# Mutating a nanobody against a Cryptosporidium protein

Our target is the divalent cation tolerance protein from Cryptosporidium.

Target sequence: MADKVDEFDAILVYVTTSSQSEALLIAKTLVEQNLCACVNIIPEIRSIYSYDGKINDNIEVMLVIKSTQDLFPALEKNILELHSYEVPEIIATKIDFGHSKFINWIRETVKKE

Starting nanobody, numbered sequentially along the chain: QVQLVESGGGLVQTGGSLRLSCAASGRTSSISAMGWFRQAPGKEREFVSSIKFRRGRTFYANSVKGRFTISRDNAKNTVYLQMNSLKAEDTAVYYCAALTNPFGSALDENAYDYWGQGTQVTVSS

The two are predicted to dock like this:
Amino acid sequence: MADKVDEFDAILVYVTTSSQSEALLIAKTLVEQNLCACVNIIPEIRSIYSYDGKINDNIEVMLVIKSTQDLFPALEKNILELHSYEVPEIIATKIDFGHSKFINWIRETVKKE
Amino acid sequence: QVQLVESGGGLVQTGGSLRLSCAASGRTSSISAMGWFRQAPGKEREFVSSIKFRRGRTFYANSVKGRFTISRDNAKNTVYLQMNSLKAEDTAVYYCAALTNPFGSALDENAYDYWGQGTQVTVSS
Repeated sequence: MADKVDEFDAILVYVTTSSQSEALLIAKTLVEQNLCACVNIIPEIRSIYSYDGKINDNIEVMLVIKSTQDLFPALEKNILELHSYEVPEIIATKIDFGHSKFINWIRETVKKE
Repeated sequence: QVQLVESGGGLVQTGGSLRLSCAASGRTSSISAMGWFRQAPGKEREFVSSIKFRRGRTFYANSVKGRFTISRDNAKNTVYLQMNSLKAEDTAVYYCAALTNPFGSALDENAYDYWGQGTQVTVSS
């Protein structure tokens, strides 16, 4: 039977930054505060998007953050305080399936409040 | 469609203070951040400080933290850089810049799309 609570469902949160140093600062801060269990940093992505009639083509860094659904508002708040973009990419999806010991580790590692 | 006019540069002795101003005009509602960059002779232009407009958050290069303060007068679309405890290594041309893309970094020189002509700051002993 389901042994997890929906509000504690594990999630992936994707965040892009303009540099490795910004990504490291955000990742370390979130992990140190137990707002997430783990952050993977993908050191180079190429972002292509349209804004104000122009195509932008930028090199960015991607963070893949493992946390729980109840912590998303706190994650978003802390990321916004650190992030150099006015409108940063902060998007999340639920982890529908995973190795149970790893998923449990995520839930046990993050803040319980 | 954004114009930037800098003022306040000049000659000052080590330990002294200067306040730079940058007035923005034109399509100012599109501004996400404004910042200051500087370029010493023979060196690459470097980030000094910036301020995001919506949240008012400020950023500083490590070399100026505690000595420089960026602020904004929302009513006049003017950004200031208060420079205290000036050192010889602060000698440079200081450029004001505006960033209009909200998905661009306030720390990244290449994200800024409008630039002033620069104002000289010279710190002498």

Every structure and binding effect we discuss is predicted by computation, and none is measured in an experiment.

## F103T

We begin in CDR3 with F103T, which is predicted to weaken binding. The phenylalanine rests against target Y49, Y51 and V87. Threonine trades that packing for a hydrogen bond to Y49, while the backbone of nanobody T100 gains one to Y51. These bonds apparently cannot make up for a ring covering a hydrophobic patch, so we keep F103.

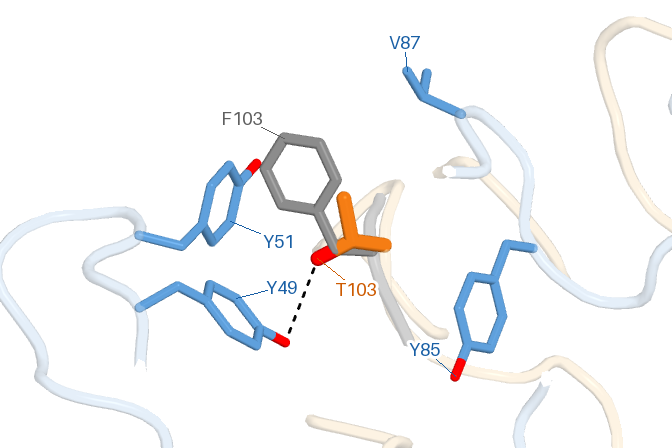
F103T beside target Y49, Y51, Y85 and V87, with the old side chain gray, the new one orange and target residues blue. Here and below, any dashes link polar atoms that lie close in one sampled model; the discussion ignores those that don't recur across predictions.

## K52R/G104P

Now take K52R in CDR2 with G104P in CDR3. This variant ranks worse than the start. Nanobody K52 hydrogen-bonds to the backbone of target H83 and Y85, and G104 grazes target S84, Y85 and E86. Neither replacement can be placed reliably, so the contacts cannot tell us which is responsible. We drop both.

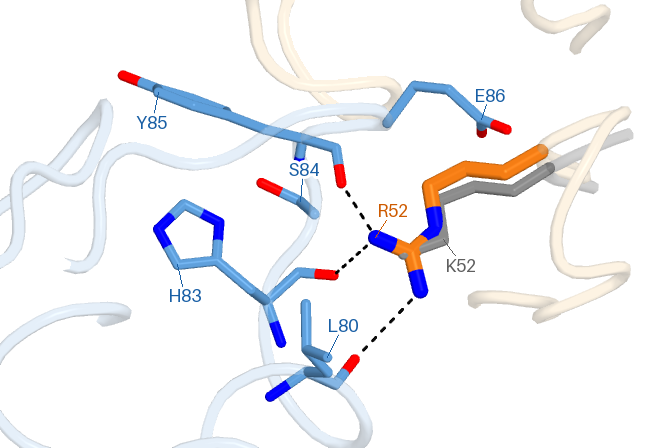
K52R with target L80 and H83 through E86.

## F53V

F53V, in CDR2, leaves predicted binding about the same. The phenylalanine only brushes target E86, and valine makes no lasting contact, so there seems little to lose. Nanobody K52 adds a hydrogen bond to the backbone of target L80, without evident benefit. We stay with the starting design.

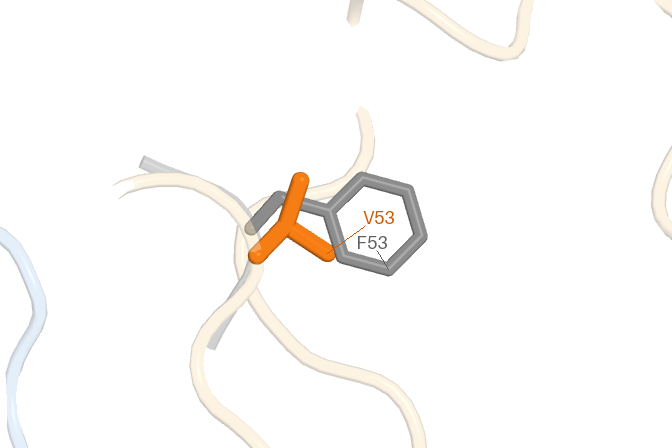
F53V, with no target residue near enough to draw.

## R54K

Next door, R54K ranks about level with the start. Arginine lies against target E86, and so does lysine. Both are long and positively charged, plausible partners for a glutamate. R54 stays.

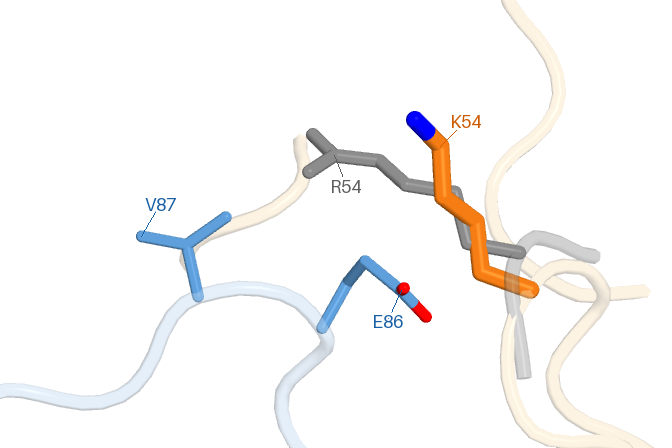
R54K beside target E86 and V87.

## N101H

Back in CDR3, the N101H variant is predicted to bind worse. Asparagine hydrogen-bonds to target Y49 and leans on Y51. Histidine keeps both interactions and adds packing against Y49, while nanobody K52 gains contact with target S84. These contacts do not explain the loss, and we retain asparagine.

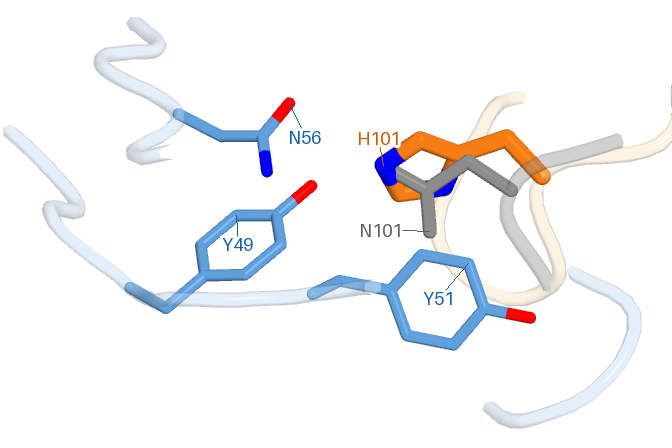
N101H among target Y49, Y51 and N56.

## T100W/F103I

What about T100W/F103I, both in CDR3? The variant ranks far worse and is set aside. Originally, T100 skims target Y51 while F103 covers target Y49, Y51 and V87. The model is unsure where either new side chain sits. Losing the F103 ring may hurt again, but we cannot separate that from adding a bulky tryptophan.

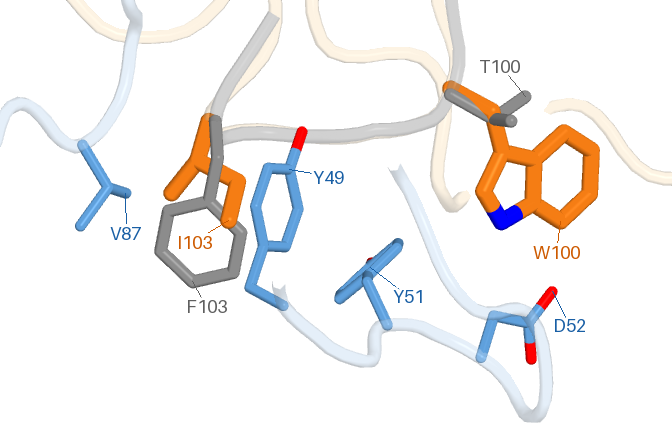
T100W/F103I with target Y49, Y51, D52 and V87.

## R54L

With R54L, the nanobody is about as likely to bind as before, by the model. Leucine preserves the packing against target E86 and hydrogen-bonds to it through its own backbone. Since arginine, lysine and leucine fare alike, positive charge looks dispensable here. We continue with R54.

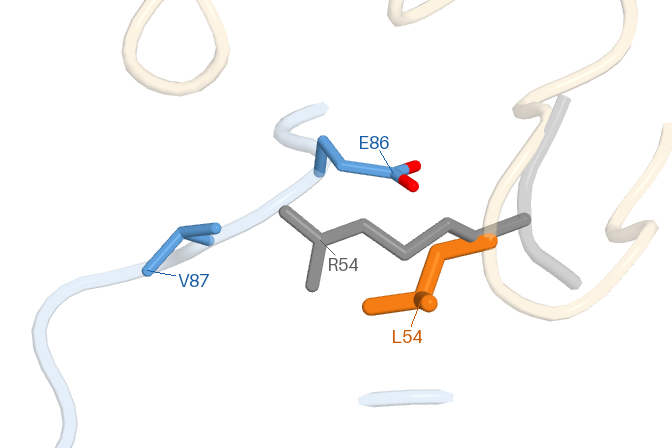
R54L next to target E86 and V87.

## R57N

R57N, also in CDR2, is predicted to strengthen binding. Arginine makes only glancing contact with target E81, whereas asparagine hydrogen-bonds to the backbone of L80 and E81, near the end of a target helix. A short amide seems well sized to meet those backbone groups. This variant becomes the best design so far.

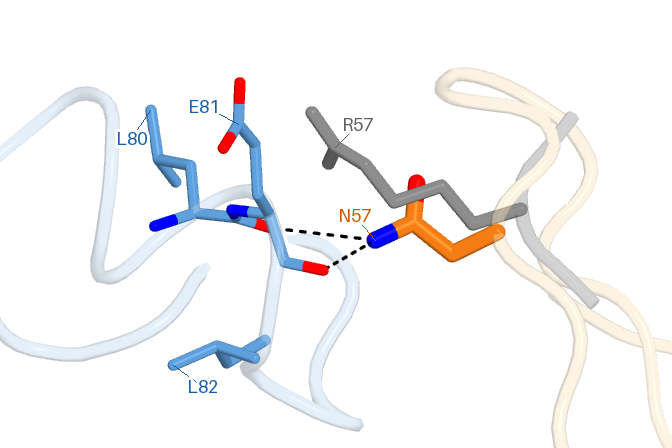
R57N beside target L80, E81 and L82.

## S32Y/L107W

On that background, we try S32Y in CDR1 with L107W in CDR3, and the variant ranks worse. Tyrosine sits against target E86 as serine does, and tryptophan takes over leucine's contact with target S84. Nanobody A106 also gains packing on S84. The larger side chains find no new partners, though the contacts show no clear cause for the decline. Neither is kept.

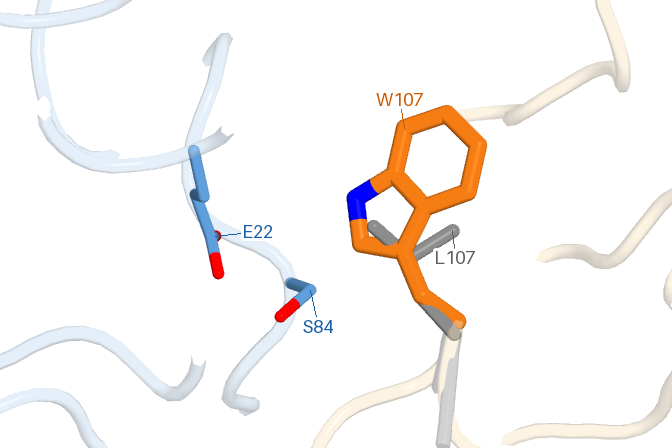
L107W with target E22 and S84.

## F53L/G104R

Pairing F53L in CDR2 with G104R in CDR3 gives a variant predicted to bind better. Leucine lightly touches target E86, where phenylalanine has no stable contact in this background. Glycine merely skirts target S84 through E86, but arginine reaches out to lie against target N58. That reach is a plausible reason for the gain, although neither mutation is tested alone. Both join N57 in the best design so far.

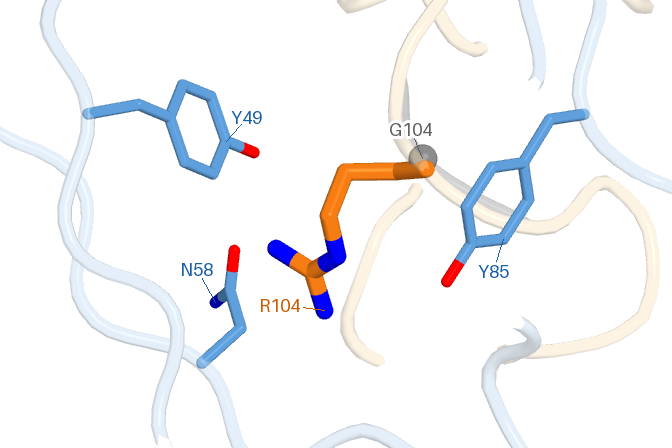
G104R with target Y49, N58 and Y85.

## N101Y

N101Y makes binding less likely, by the model. Tyrosine still meets target Y51 but loses the hydrogen bond to Y49. Nanobody R104 also leaves target N58 to hydrogen-bond with target N56. Remember that histidine keeps the Y49 bond and still ranks worse, so this position may prefer a compact side chain to a ring. N101 stays.

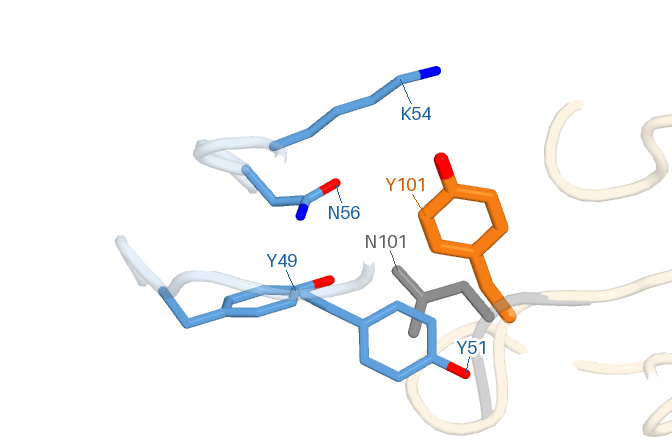
N101Y among target Y49, Y51, K54 and N56.

## K52Y/L53F

Here we combine K52Y with the reversion L53F, and predicted binding weakens sharply. In the best design so far, K52 hydrogen-bonds to the backbone of target L80, H83 and Y85. Tyrosine bonds to the backbone of S84 and E86 instead, and F53 loses leucine's light touch on target E86.

The neighbors shift too. Nanobody R55 gains bonds to the target backbone at L80 and Y85 and packs against E86, while nanobody S32 loses its contact with E86 and N57 its bond to target E81. The ring may fit awkwardly, but we cannot blame one mutation, and we discard the pair.

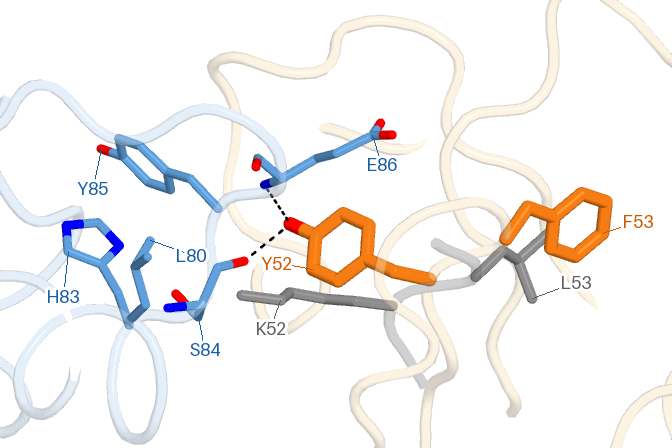
K52Y/L53F with target L80 and H83 through E86.

## R104Y/S105L

In CDR3, R104Y/S105L ranks far below the best design so far. Tyrosine keeps arginine's contact with target N58 and spreads onto S18, E60 and Y85. Serine hydrogen-bonds to target S18 and S84, whereas leucine packs against S84 and Y85 and bonds to S18 only through its backbone.

Elsewhere, nanobody P102 loses its packing on target V87, and F103 its packing on target Y49. The bond to the target's L80 backbone passes from nanobody N57 to R55. Together, the larger residues may unseat the loop, and we keep neither.

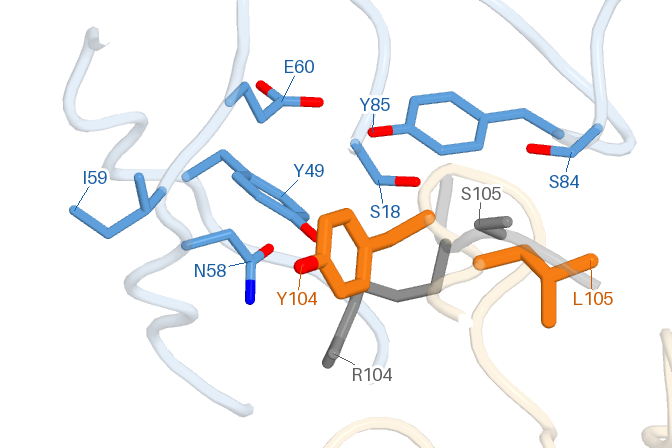
R104Y/S105L with target residues including S18, N58, E60, S84 and Y85.

## L53V

L53V makes no appreciable difference to the ranking. Leucine and valine both just graze target E86, again suggesting that this position contributes little directly. We hold on to leucine.

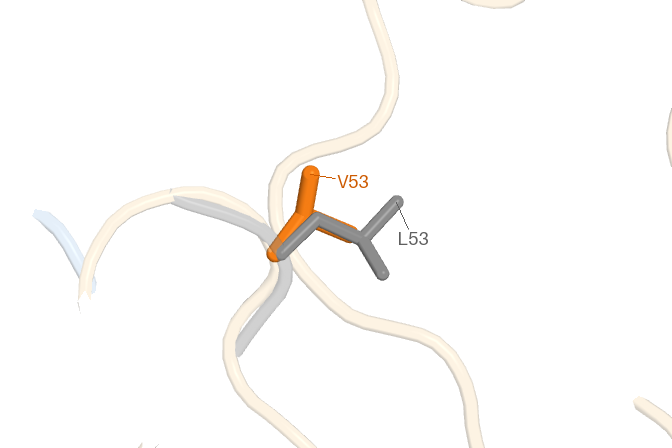
L53V, with no target residue close enough to show.

## S32W

In CDR1, the S32W variant is predicted to bind about equally well. Tryptophan keeps the contact with target E86 and adds Y85. However, nanobody R54 loses its packing on target E86, and nanobody R55 and N57 lose, respectively, their packing and hydrogen bond at target L80. Gains and losses may cancel, and serine stays.

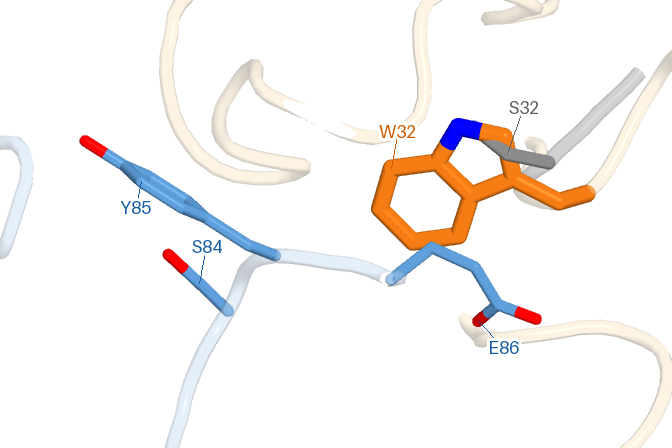
S32W beside target S84, Y85 and E86.

## K52L

K52L, in CDR2, is predicted to strengthen binding, and we carry it forward. Leucine gives up lysine's hydrogen bonds to the backbone of target L80, H83 and Y85, but keeps the packing on S84 and Y85 and extends it to E86. Notice that nanobody R55 now bonds to the backbone of those same residues, L80, H83 and Y85.

We can infer a division of labor, with leucine covering the surface and arginine satisfying the backbone. R55 makes some of these bonds in K52Y/L53F too, so the fit of leucine itself probably matters.

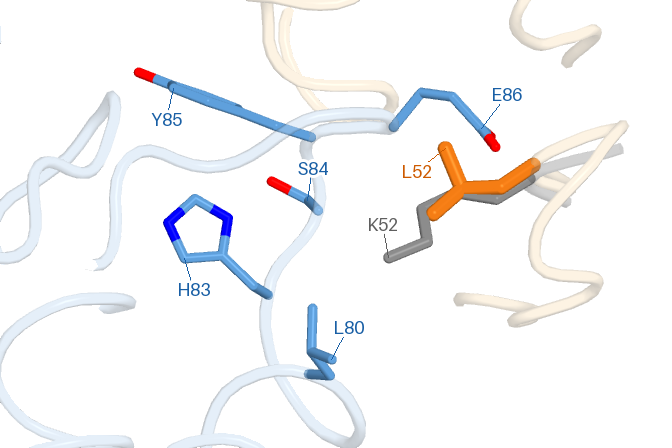
K52L with target L80 and H83 through E86.

## K52L/F53L/R57N/G104R

The best design overall carries K52L/F53L/R57N/G104R. It ranks far better than the start, and its interface is predicted with confidence.

Final sequence: QVQLVESGGGLVQTGGSLRLSCAASGRTSSISAMGWFRQAPGKEREFVSSILLRRGNTFYANSVKGRFTISRDNAKNTVYLQMNSLKAEDTAVYYCAALTNPFRSALDENAYDYWGQGTQVTVSS

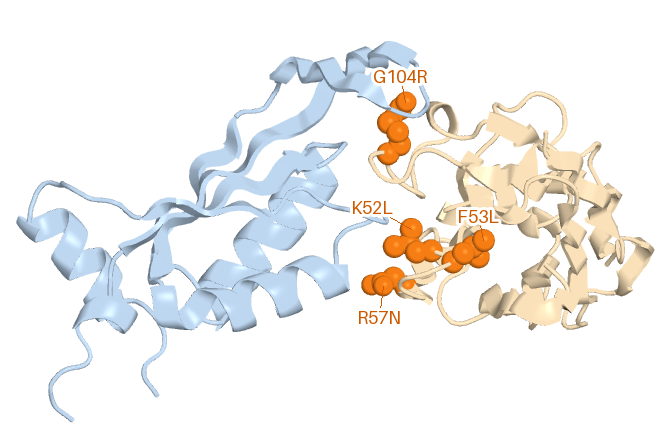
The whole final complex, with the target pale blue, the nanobody pale orange and the mutated side chains as orange spheres.

So what does this target want? In CDR3, the predictions favor an aromatic F103 over target Y49, Y51 and V87, with a compact, polar N101 bonding to Y49. Nanobody P102 pairs backbone to backbone with target E86 and V87, as A106 does with target S84. The small, polar S105 bonds to target S18 and S84. R104, favored together with L53, reaches target N58.

In CDR2, the predictions favor an aliphatic L52 against the target's S84 to E86 loop, with hydrogen-bond donors at R55 and N57 addressing the target backbone between L80 and Y85. Nanobody positions 53 and 54 tolerate the single mutations tried.

The predictions argue against rings at nanobody position 101, replacing F103, and enlarging positions 104 and 105 or 32 and 107 together. Several variants gain contacts and still rank worse, so the model seems to favor side chains that fit while keeping the target's backbone bonded and its tyrosine patch covered.